Engineer: The target is a bacterial DUF234 domain-containing protein: MIVRVLASPAEDAIAVEPRAFVRPDGRFDVARLLREFAAFWREHGAVLAGRMPYHEVAPQLVLMAYLQRVVNGGGHVDREYGVGRGRIDLLVRWPHTGEDGKRAWQREAIELKVWRAGERDPLPKALTQIDATLDGLSLDTGVVVIFDRRPGADPESGTRFEEALTPSGRRVTVLRA

The starting minibinder is: MEFSEEYEKVKEKLEEDEKEFVDTLVKNMDREGAAILVEKIFEHFSDLSEDFLKALRYILEEARK

Structure prediction before any mutation:
Amino acid sequence: MIVRVLASPAEDAIAVEPRAFVRPDGRFDVARLLREFAAFWREHGAVLAGRMPYHEVAPQLVLMAYLQRVVNGGGHVDREYGVGRGRIDLLVRWPHTGEDGKRAWQREAIELKVWRAGERDPLPKALTQIDATLDGLSLDTGVVVIFDRRPGADPESGTRFEEALTPSGRRVTVLRA
Amino acid sequence: MEFSEEYEKVKEKLEEDEKEFVDTLVKNMDREGAAILVEKIFEHFSDLSEDFLKALRYILEEARK
């Protein structure tokens, strides 16, 4: 009781109302979602990812559940969405009222990567891959999530955000989890 | 979420890492998130232990109430 009572509101973000992720202009706040997932993952990722059969995919399932739960308040999550000859792992589609007063669709492309022992950092290849996908979708920004499954990886200390530019200069938010 | 004595009996049969998993899930995810996660687990895995499957079923049932 006393431990929970003294916790700050900002650190009490275990289950956030889906409407809390909608900006005043009606757009989906993907950055807030990613920050809250990262906080959740820092606290629980080692347990949730490390004990399941086929645990290579377990982190992706947890992220997808978290994302789907929030987006169900007004949008859609598409898996393995086709773009020309390529494919993006996750595409969020969120309806809002555009500046012209007409219905508009915000789209957020999320590429998922796993970093395994003996492999180089997947970020450079991920940036090249998402660059082509963002171009095909006519998007200026995207998200890359890299799950670190190397021995010694620790979600509590290792979960962090970076920003990167694709080869064509598109801005990508990188979540290392 | 609140769980029956039947769930607690099944949970006591779980391996410690399975027990930690379900405890973490039910304490830290809301009903909708828990239900979605359990459904995706069932979609992607076919060889879970009988007790773990049963515990996850209880969680899904409670989450859907």

Analyst: Every structure and binding effect here is predicted from modelled interfaces, not measured.

Engineer: The first trial changes binder T to I at position 24, M to Y at 29 and I to M at 36. T24 rests on target H44, V47 and L48, M29 grazes I14 and F40, and I36 lies against A65 and Q68. Tell me plainly whether this helps or harms predicted binding.

Analyst: Harms. No reliable pose emerges. The larger side chains may crowd the interface, but no single mutation can be blamed.

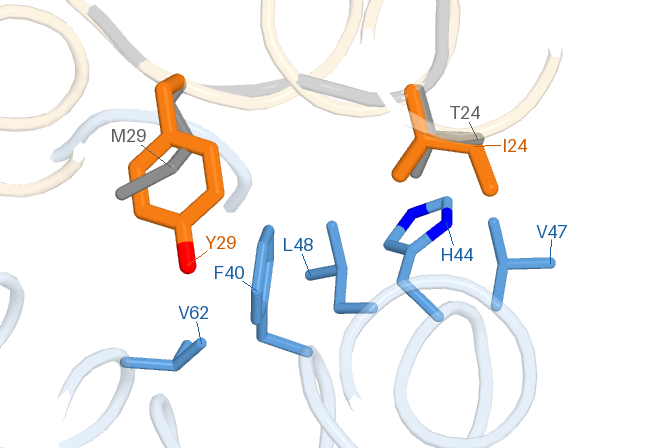
M29Y and T24I on the earlier pose near target F40, H44, V47 and L48, with old side chains gray, new ones orange and target residues blue. The close-ups each come from a single predicted structure, whose polar contacts are dashed; only those that persist from model to model count as bonds in the text.

Engineer: Is L to K at binder position 53, which has no stable target contact, a weaker or stronger predicted partner?

Analyst: Apparently neither. The pose shifts, but lysine also makes no lasting contact, which may explain the tolerance. The incumbent stays.

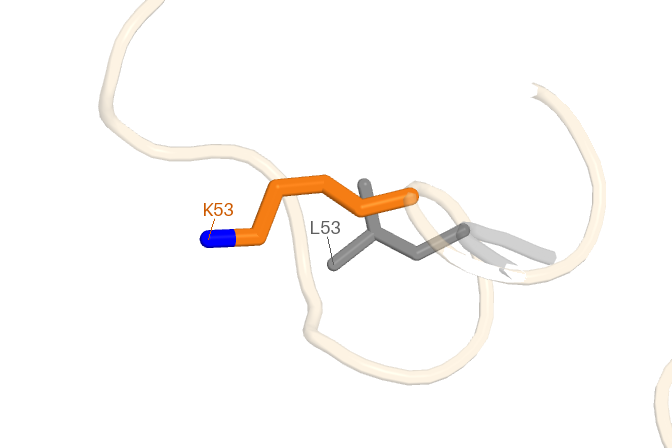
L53K, with no target residue close enough to show.

Engineer: Binder F21 lies against target L48 and M52. Does F to Q at position 21 sacrifice predicted binding strength?

Analyst: Yes, strength is sacrificed, and the placement becomes uncertain. Polar glutamine probably covers that hydrophobic patch less well than a ring.

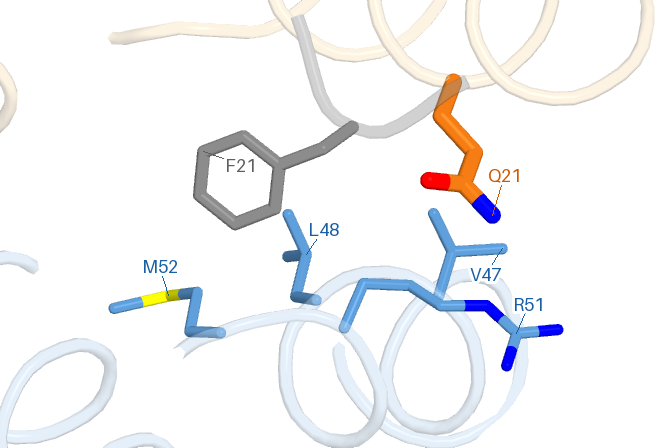
F21Q on the earlier pose, near target V47, L48, R51 and M52.

Engineer: Next come E to V at position 32, L to K at 37 and I to L at 41. Binder E32 hydrogen-bonds to target N72, L37 meets L61 and V62, and I41 has no regular partner. Does this help or harm in the model?

Analyst: Neither, really, so the incumbent stays. The binder sits differently, with V32 on target F40, L41 on L61 and M64, and K37 without a stable contact. New hydrophobic packing may offset the losses.

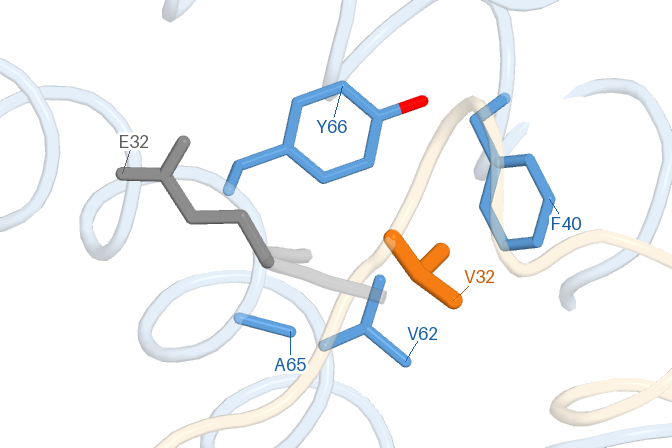
E32V near target F40, V62, A65 and Y66, with the old binder laid onto the new pose.

Engineer: Binder D17 rests against target R51. Is D to H at position 17 predicted to be weaker or stronger?

Analyst: Weaker, it appears, with no dependable pose. Losing a negative charge beside arginine could explain it.

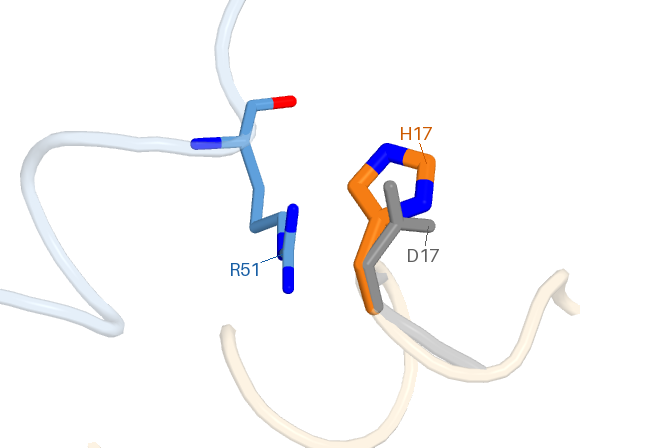
D17H on the earlier pose, beside target R51.

Engineer: Does L to N at binder position 37 alone, the leucine on target L61 and V62, cost predicted strength?

Analyst: It does, and the pose becomes unclear. Asparagine likely suits that nonpolar surface poorly. Lysine was tolerated here, but with other mutations and a different pose.

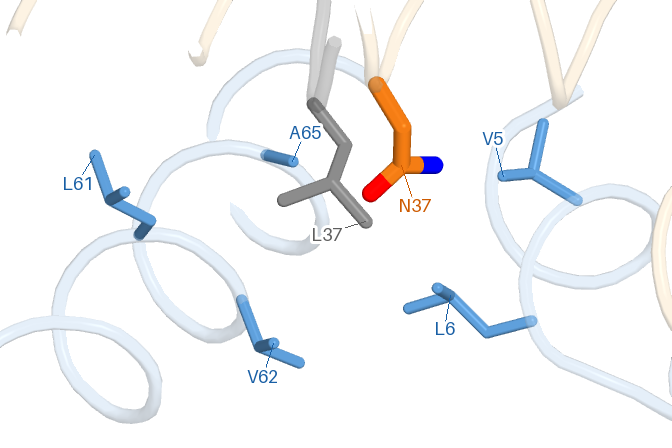
L37N near target L61, V62 and A65.

Engineer: Take E to R at position 32, L to K at 37 and H to F at 44. Binder E32 bonds to target N72, L37 touches L61 and V62, and binder H44 touches L61. Do the predictions show help or harm?

Analyst: Harm, with no convincing placement. Added positive charge near target R69 might contribute, but the mutations cannot be separated.

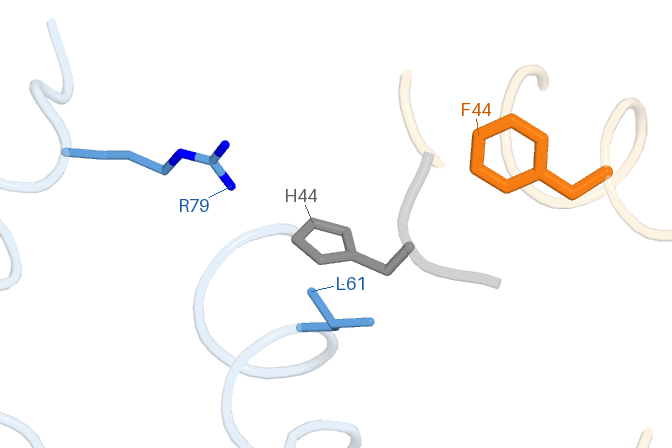
H44F on the earlier pose, near target L61 and R79.

Engineer: Now T to I at position 24, I to E at 36 and K to F at 40. Binder T24 meets target H44, V47 and L48, I36 meets A65 and Q68, and K40 lies along L61 and M64, near the similarly charged R79. A weaker or stronger partner?

Analyst: Weaker, the model suggests, and it finds no firm pose. Burying glutamate against target A65 could outweigh any relief of repulsion, though either other mutation could be responsible.

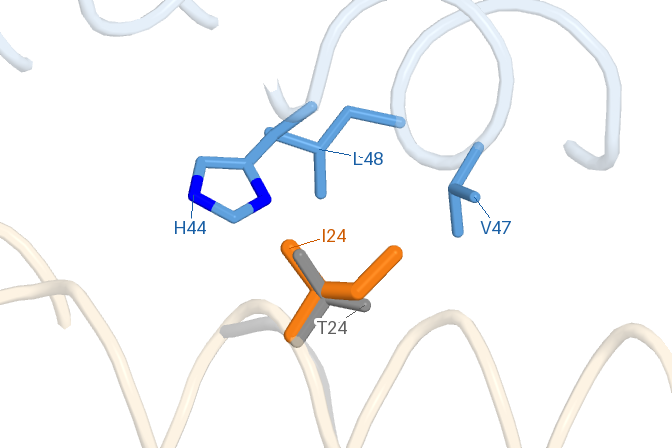
T24I on the earlier pose, near target H44, V47 and L48.

Engineer: Binder L48, in a loop, has no consistent target contact. Does L to K at position 48 give up predicted strength?

Analyst: Yes, and the binder has no well-defined position. The contacts don't explain this.

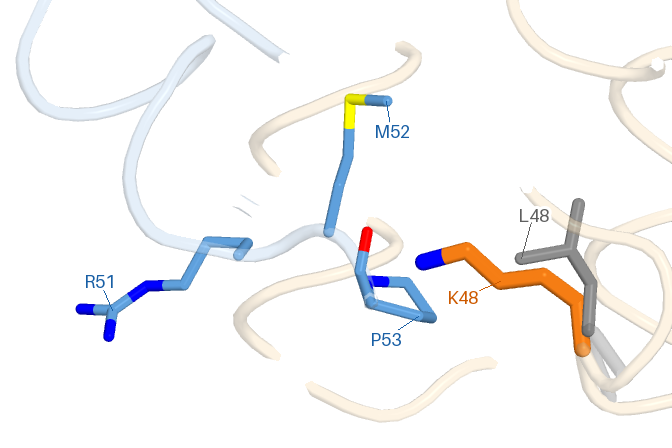
L48K on the earlier pose, near target R51, M52 and P53.

Engineer: Binder E43 only brushes target R79. Tell me plainly whether E to Y at position 43 helps or harms predicted binding.

Analyst: Harms, leaving the pose in doubt. Even a peripheral acid may help balance that arginine's charge.

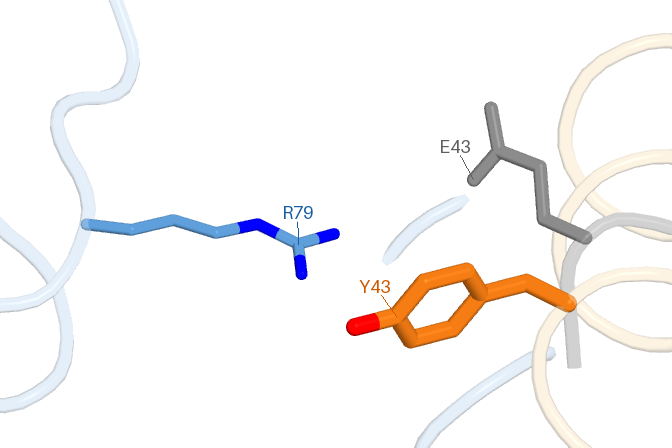
E43Y beside target R79.

Engineer: Consider E to R at position 8, D to E at 17 and T to V at 24. Binder E8 has no lasting contact, D17 touches target R51, and T24 touches H44, V47 and L48. Is the variant computed to be weaker or stronger?

Analyst: Weaker, without a trustworthy pose. Position 17 keeps its charge, so side-chain length may matter there, or the cause may lie in the other mutations.

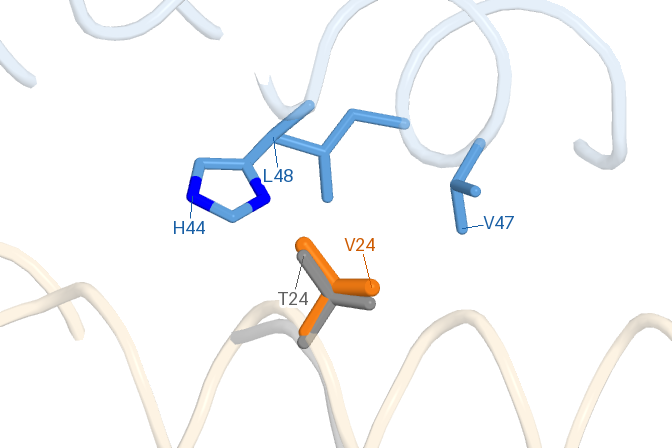
T24V on the earlier pose, near target H44, V47 and L48.

Engineer: Binder N28 touches target I14 and hydrogen-bonds to target H44. Does N to Y at position 28 sacrifice predicted strength?

Analyst: Yes, and no clear pose remains. Tyrosine may be too bulky to fit and keep that bond.

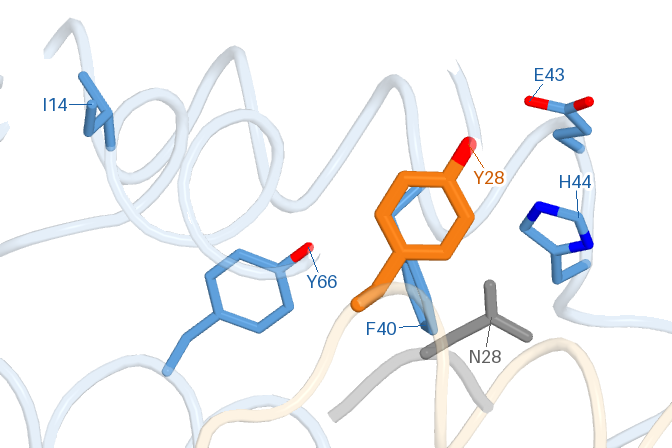
N28Y near target I14, F40, H44 and Y66.

Engineer: Binder F45, in a loop, leans on target Y54. Does F to I at position 45 help or harm predicted binding?

Analyst: It helps greatly, and this becomes the incumbent. I45 nestles against target H55, V57 and L61. Binder E32 also gains a salt bridge to target R69, and binder K40 reaches A65. The compact, branched side chain probably fits where the ring could not, letting the neighbouring helix settle.

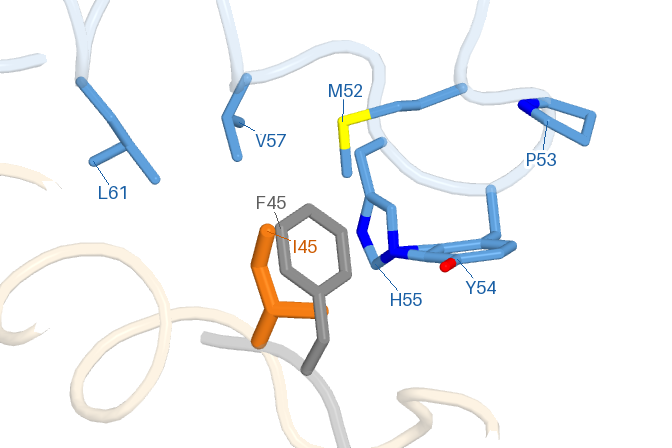
F45I among target Y54, H55, V57 and L61.

Engineer: On that incumbent, take T to V at position 24, G to Q at 33 and H to N at 44. Binder T24 touches target H44 and L48, G33 skims A65 and R69, and binder H44 touches L61 and hydrogen-bonds to R79. A weaker or stronger predicted partner?

Analyst: Stronger, it appears, so all three carry forward. V24 adds target V47, Q33 lies against R69, and N44 keeps L61 but loses the R79 bond. Binder M29 now meets target F40, binder K40 meets L61, and binder D30 hydrogen-bonds to the target's V16 backbone. Fuller packing is a plausible reason, but the credit is shared, and V24 also appeared in a losing combination.

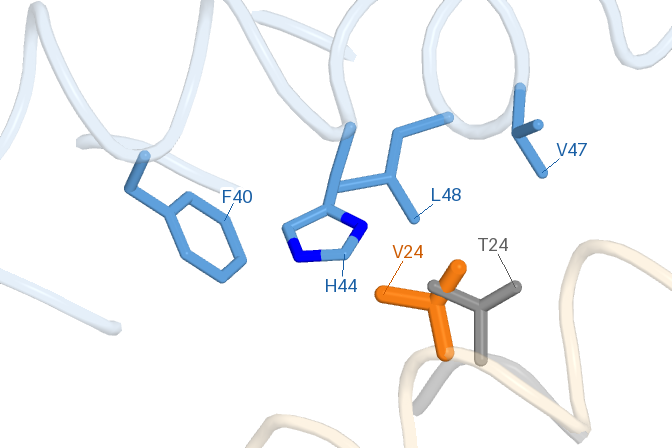
T24V near target F40, H44, V47 and L48.

Engineer: Then D to F at position 17, E to P at 18 and I to D at 45. Binder D17 grazes target G50, R51 and M52, E18 grazes P53, and I45 sits on Y54, H55 and L61. Does this sacrifice predicted strength?

Analyst: Yes, heavily, and no credible pose survives. Aspartate puts charge into a hydrophobic contact, proline can disrupt the helix, and an acid near target R51 is lost. Any could contribute. The incumbent stays.

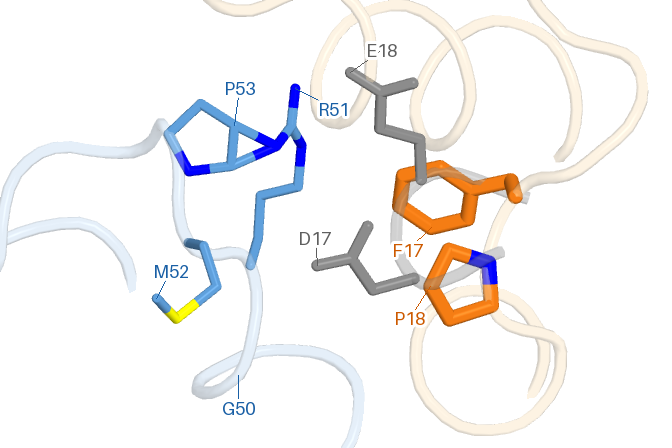
D17F and E18P on the earlier pose, near target G50, R51, M52 and P53.

Engineer: Which design is best overall?

Analyst: The one carrying T to V at 24, G to Q at 33, H to N at 44 and F to I at 45. It is predicted to bind far better than the start, with a confidently modelled interface: MEFSEEYEKVKEKLEEDEKEFVDVLVKNMDREQAAILVEKIFENISDLSEDFLKALRYILEEARK

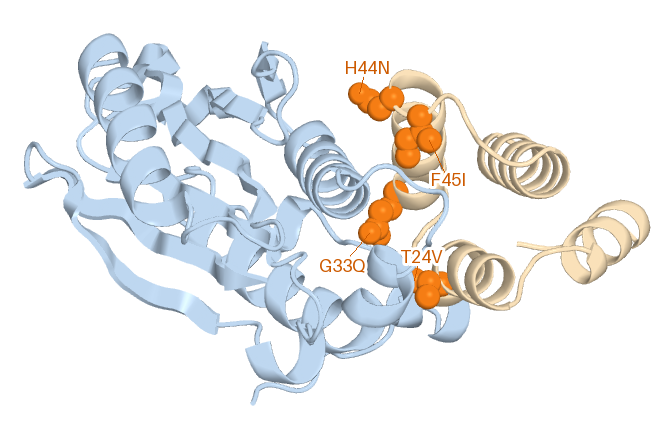
The final complex, with the target pale blue, the binder pale orange and side chains that differ from the start as orange spheres.

Engineer: What does this target want from a binder?

Analyst: The predictions favor hydrophobic packing with polar contacts alongside. The clearest gain is isoleucine at binder position 45, against target Y54, H55 and L61. Binder F21 covers target L48 and Y54, V24 covers H44, V47 and L48, and I36, L37 and the stem of K40 line the target helix around L61 and A65.

Binder D30 and E32 supply salt bridges to target R69, with Q33 beside it. Keep binder N28 small against target H44, and retain D17 and E43 near the target's arginines. V24, Q33 and N44 are supported only as a set.

In this pose, the predictions disfavor polar replacements at binder positions 21 and 37, tyrosine at 28 or 43, histidine at 17, and lysine at 48, whose leucine meets target Y54 in the final design.